Q: The target is a tetratricopeptide repeat protein from the Burkholderia cepacia complex: MIVGSCACQKSLDYFDKALKLNPDQPFVYFNRARAYETLGDINASIADLERCLTYDPDDALSAKIKERVAQLRARL

The starting nanobody, numbered sequentially along its chain, is: EVQLQESGGGLVQAGGSLRLSCAASGRTSFIYAIGWFRQAPGKEREFVAEINLLEGSTYYADSVKGRFTISRDNAKNTVYLQMNSLKPEDTAVYYCAAKLIKDEDYAYWGQGTQVTVSS

Computed backbone of the complex, before any changes:
Amino acid sequence: MIVGSCACQKSLDYFDKALKLNPDQPFVYFNRARAYETLGDINASIADLERCLTYDPDDALSAKIKERVAQLRARL
Amino acid sequence: EVQLQESGGGLVQAGGSLRLSCAASGRTSFIYAIGWFRQAPGKEREFVAEINLLEGSTYYADSVKGRFTISRDNAKNTVYLQMNSLKPEDTAVYYCAAKLIKDEDYAYWGQGTQVTVSS
């Protein structure tokens, strides 16, 4: 019943600890956004994806992230 | 985008060793993990090893445990596969691959490097 949510919450704790040690890790924000989405925290997911855009991803990755943000905003 | 280039393949006798390198370039700061796969002629591609780039956890296929070691050099964006005690059944094209999301498939693939182990 809660196994997926528990595993997702443990991932969030791990990502948070990593970002406290070094906040300039785009792959951590990218993965944390997925975890927030799985847990249903849509606003937190969007915030992490928008943070990824500040790290100048290439054109293809930027377009993918922006599309995902738009999809998530539609769920609010 | 991410580009991956393998190197270090070649011909080696059984019992010997090789070290493969996977050099990542482009937007490498988005990479969560790098792994190695191999494909022998007439067979499906199989997982060999993975290292995640957050805490450095490693994972190995049962067939290579104790013989292969995956490692990284973050300063150079390079991941290595040290292959010891090689057997003829290790003969394959070895590919490195990168994933951006922990629970997704590998998104970027190298061109492959041939490893041939003679008896």
């Amino acid at each position: 019943m809660i196994v997926g949510s528990c595993a997702c919450q443990k991932s969030l704790d791990y990502f948070d600890k990593a970002l406290k040690l070094n906040p300039d890790q785009p792959f951590v924000y990218f993965n944390r956004a997925r975890a927030y989405e799985t847990l249903g925290d849509i606003n937190a997911s969007i915030a992490d994806l928008e943070r990824c855009l500040t790290y100048d991803p290439d054109d293809a990755l930027s377009a993918k992230i922006k599309e995902r943000v738009a999809q998530l905003r539609a769920r609010l | 985008e991410v580009q991956l280039q393998e190197s270090g393949g070649g011909l080696v006798q059984a019992g010997g060793s090789l070290r493969l390198s996977c050099a990542a370039s482009g937007r490498t700061s988005f990479i969560y993990a790098i792994g190695w796969f191999r494909q022998a002629p007439g067979k499906e591609r199989e997982f060999v090893a993975e290292i995640n780039l957050l805490e450095g956890s490693t994972y190995y296929a049962d067939s290579v445990k104790g013989r292969f070691t995956i490692s990284r050099d973050n300063a150079k964006n390079t991941v290595y596969l040290q292959m010891n005690s090689l057997k003829p059944e290790d003969t394959a094209v070895y590919y490195c691959a990168a994933k951006l999301i922990k629970d997704e498939d590998y998104a970027y693939w190298g061109q492959g490097t041939q490893v041939t182990v003679s008896s």

A: All structures and binding outcomes here are computer predictions rather than measurements.

Q: What do F30L, Y32T and L100V do to the nanobody?

A: They make the modelled interaction much weaker. Originally, binder F30 nestles among target P26, F30, C52, Y55, P57 and L61, binder L100 shares target F30 and L61, and binder Y32 meets target F27 and N31. The mutant cannot be placed reliably, perhaps because smaller side chains underfill this largely hydrophobic surface.

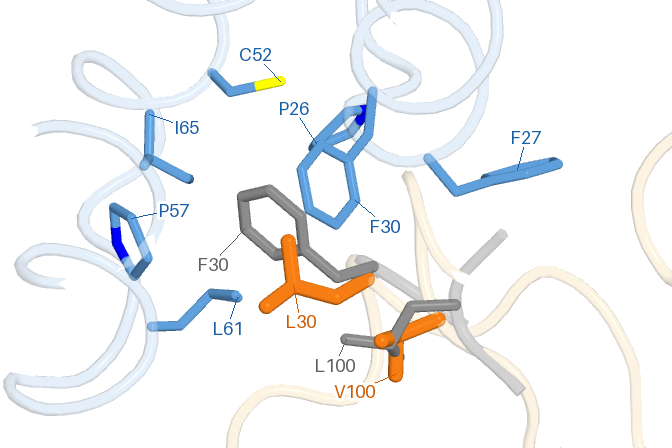
F30L and L100V overlaid on the starting pose near target F30 and L61, with old side chains gray, new ones orange and target residues blue. Each close-up shows one of several predicted models, with close polar atoms joined by dashes; a bond that most other predictions lack is treated as absent in the text.

Q: What about S29Y, Y32T and I101E?

A: That combination is computed to be highly unfavorable, and its pose is uncertain. Binder S29 forms a backbone hydrogen bond with target F27, a close approach that tyrosine might crowd. The mutant also gives up the Y32 ring and puts a charge where binder I101 lies against target F30, N31 and R34.

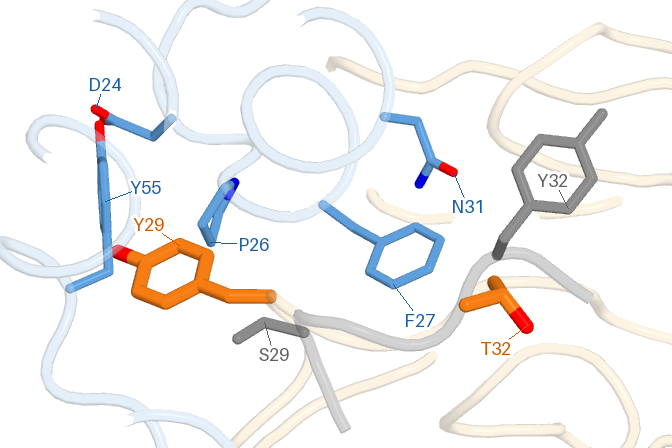
S29Y and Y32T beside target P26, F27 and N31.

Q: How does F30T with L100R fare?

A: The modelled interaction weakens sharply. Both original side chains touch target F30 and L61. No dependable pose emerges, but a small polar threonine and a charged arginine are plausibly poor partners for those greasy residues.

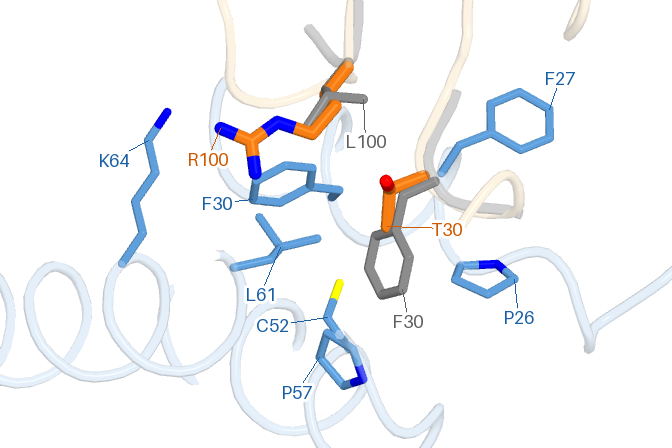
F30T and L100R on the starting pose, near target F30, L61 and K64.

Q: And R27I with F30A?

A: This pair is computed to be very unfavorable. Binder R27 makes a salt bridge to target D56 and hydrogen bonds to its backbone, which an isoleucine side chain cannot do. Alanine meanwhile removes the binder's F30 ring from its pocket. Where the mutant would sit is unclear.

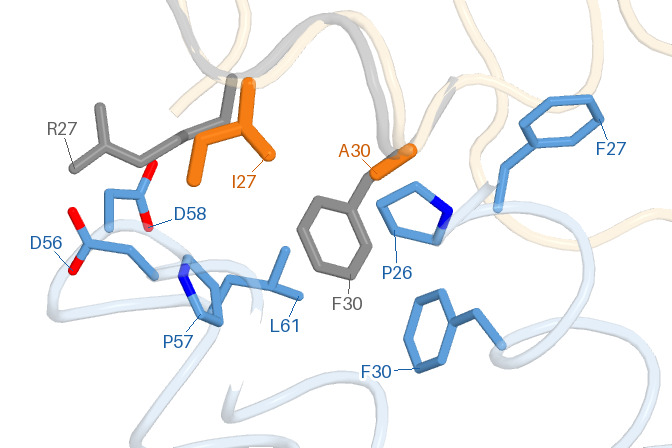
F30A and R27I on the starting pose, near target F30, D56 and P57.

Q: What happens with R27N and S29F?

A: The modelled interaction gets far weaker, with no trustworthy placement. Asparagine lacks the charge that pairs with target D56, and phenylalanine may be too bulky where serine tucks against target P26. Either substitution could be responsible.

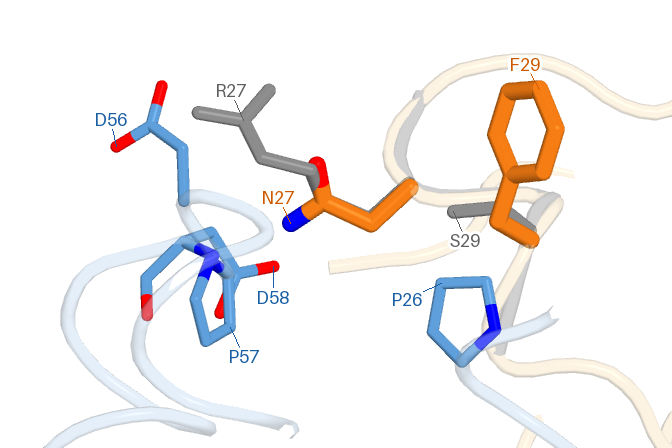
R27N and S29F on the starting pose, beside target P26 and D56.

Q: How about F30V and E55D?

A: They are computed to be strongly unfavorable and leave the pose unresolved. Binder E55 only grazes target Y14, so the likelier cause is replacing the well surrounded ring of binder F30 with a short, branched valine, though the two effects are not separated.

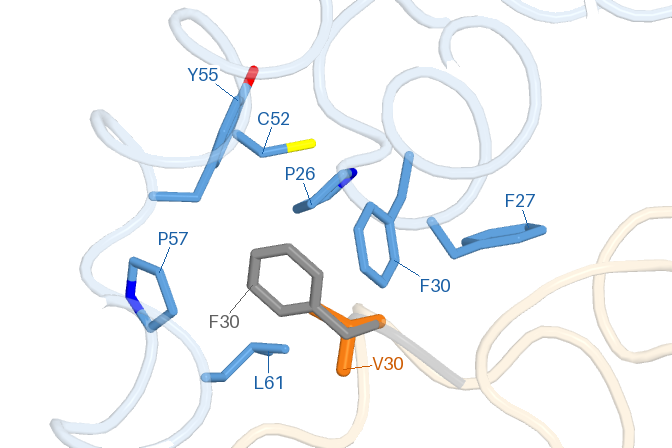
F30V on the starting pose, among target P26, F30, C52 and Y55.

Q: What comes of R27S, L54F and I101K?

A: A much weaker modelled interaction, with no reliable geometry. Serine cannot keep the salt bridge to target D56, and phenylalanine enlarges a leucine that already meets target Y14, F15 and F27. Lysine would bring a positive charge near target R34, which may repel it.

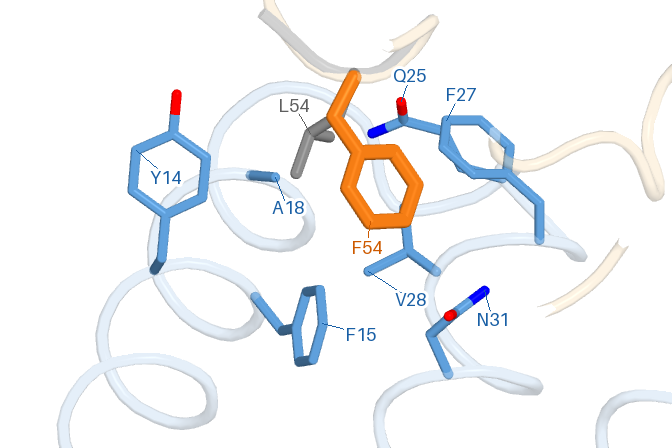
L54F on the starting pose, near target Y14, F15 and F27.

Q: Suppose CDR2 takes L53W, L54F and E55G together?

A: The result is computed to be very unfavorable. Binder L53 and E55 only brush target F27 and Y14, respectively, while the leucine between them does the packing. Adjacent aromatic rings may be hard to accommodate, but the mutant's placement is too uncertain to tell.

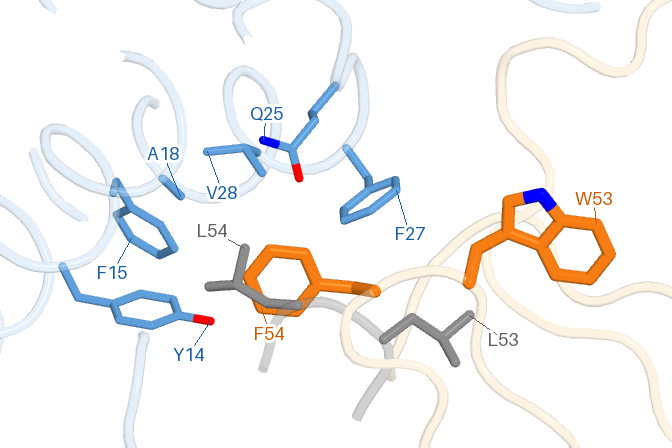
L53W and L54F near target Y14, F15 and F27.

Q: What do R27Y, L53I and I101V give?

A: The modelled interaction becomes far weaker. Binder Y27 keeps contact with target P57 but loses D58 and the bonds to D56, while binder V101 no longer reaches target N31. Binder I53 now rests on target F27 and binder L54 gains target A18, yet this extra packing evidently does not compensate.

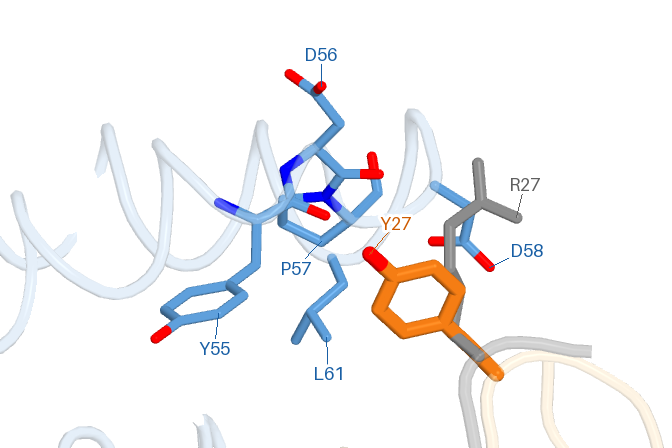
R27Y beside target D56, P57 and D58.

Q: And R27H with F30V?

A: This mutant is computed to be highly unfavorable, so the starting design remains the current lead. It shortens both the side chain that reaches target D56 and the one seated between target P26 and L61. No clear pose results, as with the earlier replacements of binder F30.

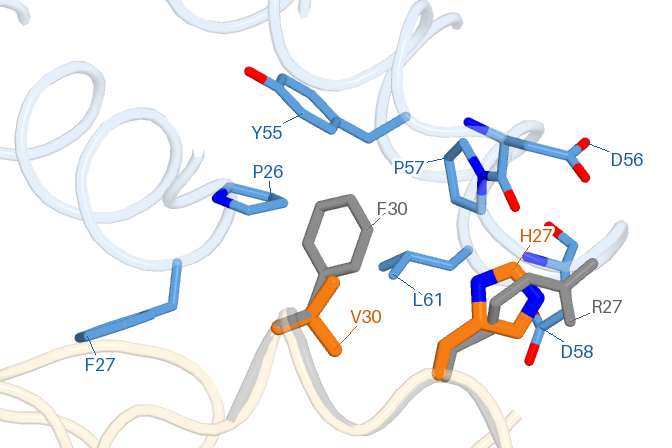
F30V and R27H on the starting pose, near target P26, D56 and L61.

Q: What is the effect of L53M and E104Y?

A: The modelled interaction weakens greatly, and the binder has no settled position. Tyrosine cannot replace the salt bridge from binder E104 to target R34. That seems a larger loss than altering binder L53, which hardly meets target F27, but neither is changed alone.

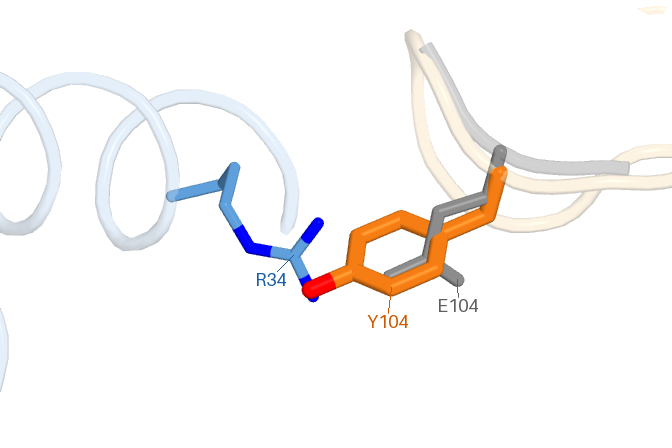
E104Y on the starting pose, beside target R34.

Q: How do L53R, E55G and I101L turn out?

A: The modelled interaction gets stronger, and this mutant becomes the current lead. Binder R53 lies against target F27, as arginine's long chain and flat tip often do with rings. Binder G55 still only skims target Y14, and binder L101 retains target F30, N31 and R34. The binder's unchanged D103 also gains a salt bridge to target R34. The new contacts may explain the gain, but no single substitution can be credited.

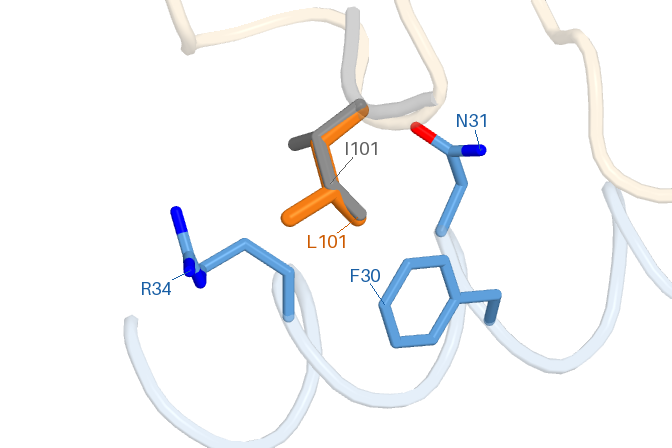
I101L beside target F30, N31 and R34.

Q: On that background, what do F30V and G55F do?

A: They are computed to be strongly unfavorable, with no credible pose. Phenylalanine adds bulk near target Y14, to unknown effect. Valine again removes the ring that spans target P26, F30, Y55 and their neighbors, suggesting the current lead still depends on it.

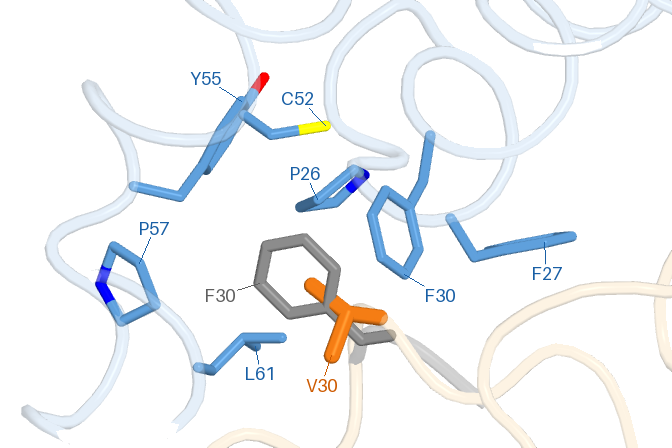
F30V among target P26, F30, Y55 and L61.

Q: What about L54F, L101I and E104D?

A: Together they leave the modelled interaction much weaker. Binder F54 keeps leucine's partners and adds a backbone hydrogen bond to target Y14, and binder I101 keeps its position's contacts. The shorter D104 holds its salt bridge to target R34 but stops packing against it. Elsewhere, binder D103 loses its bridge to that arginine, and binder Y32 loses target N31. These conservative swaps may shift the fit of neighboring residues.

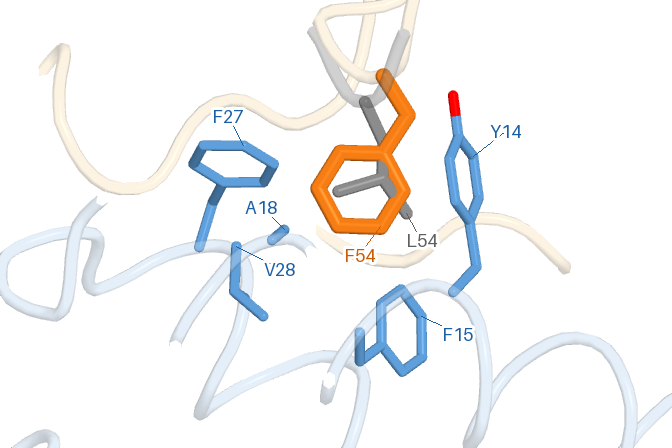
L54F near target Y14, F15 and F27.

Q: And F30D with L101V?

A: That pair is computed to be very unfavorable, and its arrangement on the target is uncertain. Burying aspartate in the hydrophobic pocket of binder F30 would probably be costly, while valine offers less reach toward target F30, N31 and R34.

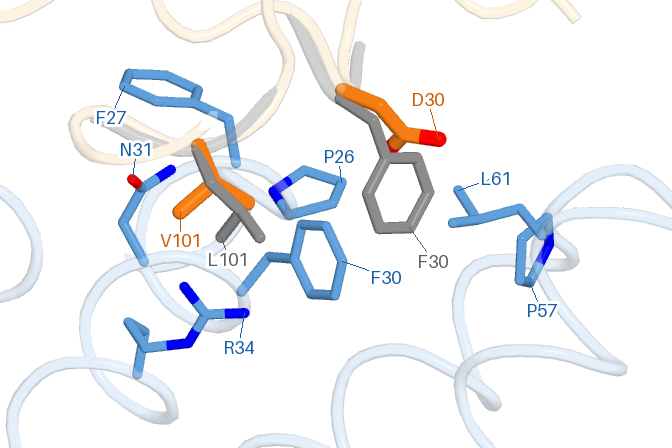
F30D and L101V on the current lead's pose, near target F30, N31 and R34.

Q: What follows from R27H and G55L?

A: The change is computed to be favorable, and both substitutions join the current lead. Binder H27 gives up target D56 and P57, but stays against D58 and hydrogen bonds to its backbone. Binder L55 supplies a nonpolar side chain against target Y14, which glycine scarcely reached. Either could drive the gain, and the salt bridge to target D56 appears dispensable here.

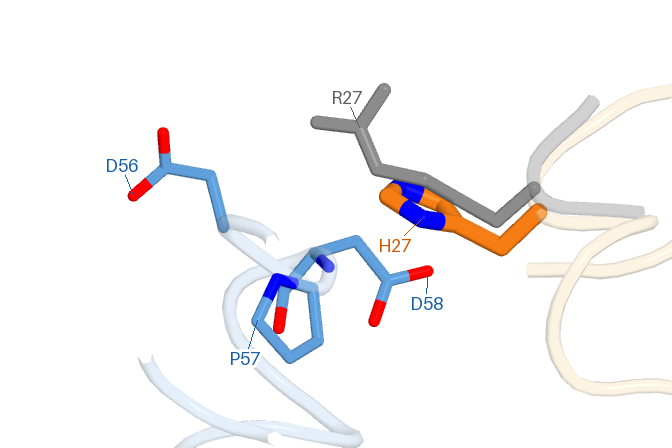
R27H beside target D56, P57 and D58.

Q: How do L101W and K102Q compare?

A: The modelled interaction is far weaker. Binder W101 touches target F30 and R34 but loses N31, a contact binder Y32 also drops. Binder Q102 preserves the backbone hydrogen bond to target N31 but lacks lysine's hydrogen bond to target S11. Tryptophan's bulk and the missing polar link may both contribute.

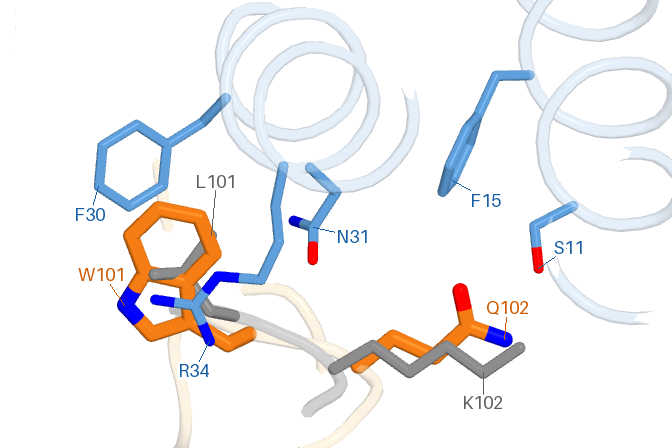
L101W and K102Q near target S11, F30, N31 and R34.

Q: What do R53T, L54A and L55F bring?

A: They are computed to be unfavorable. Binder T53 still meets target F27, binder F55 spreads over target Y14, K17, A18 and L21, and binder N52 gains a hydrogen bond to target Y14. However, binder A54 falls short of target F15, and binder K102 loses target S11. Those losses may outweigh the added contacts.

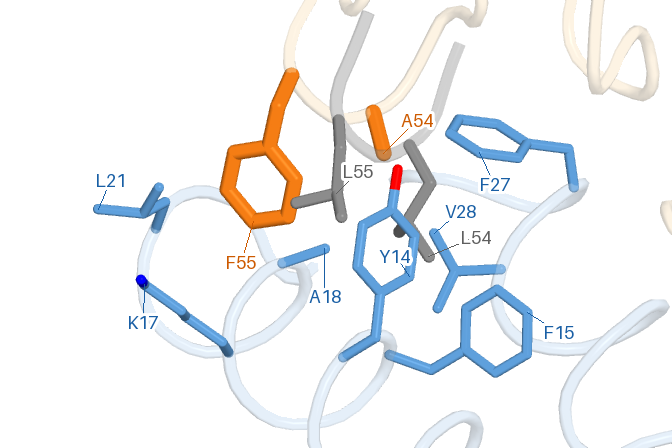
L54A and L55F near target Y14, F15, A18 and L21.

Q: And I31W with L55E?

A: The modelled interaction gets weaker. Binder residue 31 remains only marginally in touch with target F27, and binder E55 still lies on target Y14, so the contacts do not explain the decline. Glutamate may simply suit that ring less well than leucine.

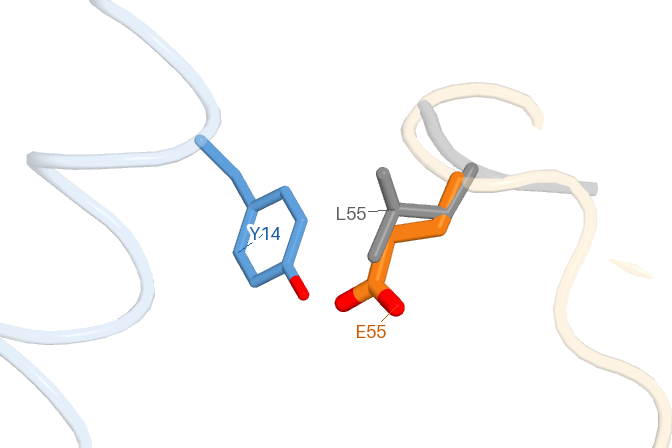
L55E beside target Y14.

Q: Which design comes out best overall?

A: The current lead, carrying R27H, L53R, E55L (by way of glycine) and I101L. Its modelled interaction is far stronger than the starting design's, and its interface is predicted with confidence.

Its sequence is: EVQLQESGGGLVQAGGSLRLSCAASGHTSFIYAIGWFRQAPGKEREFVAEINRLLGSTYYADSVKGRFTISRDNAKNTVYLQMNSLKPEDTAVYYCAAKLLKDEDYAYWGQGTQVTVSS

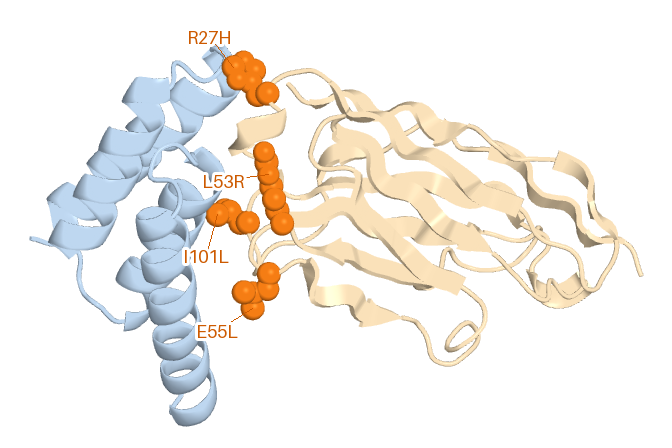
The whole final complex, with the target pale blue, the binder pale orange and side chains that differ from the start as orange spheres.

Q: What does this target want from a binder?

A: Every mutant combines substitutions, so preferences at single positions are inferences. In CDR1, the predictions most consistently favor keeping binder F30 in the pocket formed by target P26, F30, C52, Y55, P57 and L61. They also favor a small binder S29 and an aromatic Y32 beside target F27. Binder position 27 seems best served by a hydrogen bond to the target backbone around D56 to D58, which histidine or arginine provides.

In CDR2, the favored binder has R53 against target F27, L54 reaching target Y14, F15 and F27, and a nonpolar L55 on target Y14. In CDR3, it has leucines at 100 and 101 over target F30, backbone hydrogen bonds to target N31, K102 reaching target S11, and acidic D103 and E104 paired with target R34.

The predictions disfavor mutants that shrink or charge binder F30 or L100, enlarge S29, or replace Y32, L54 or E104, as well as those with a charged, smaller or much larger residue at 101. They favor adding contacts only where this central packing and its surrounding polar bonds stay intact.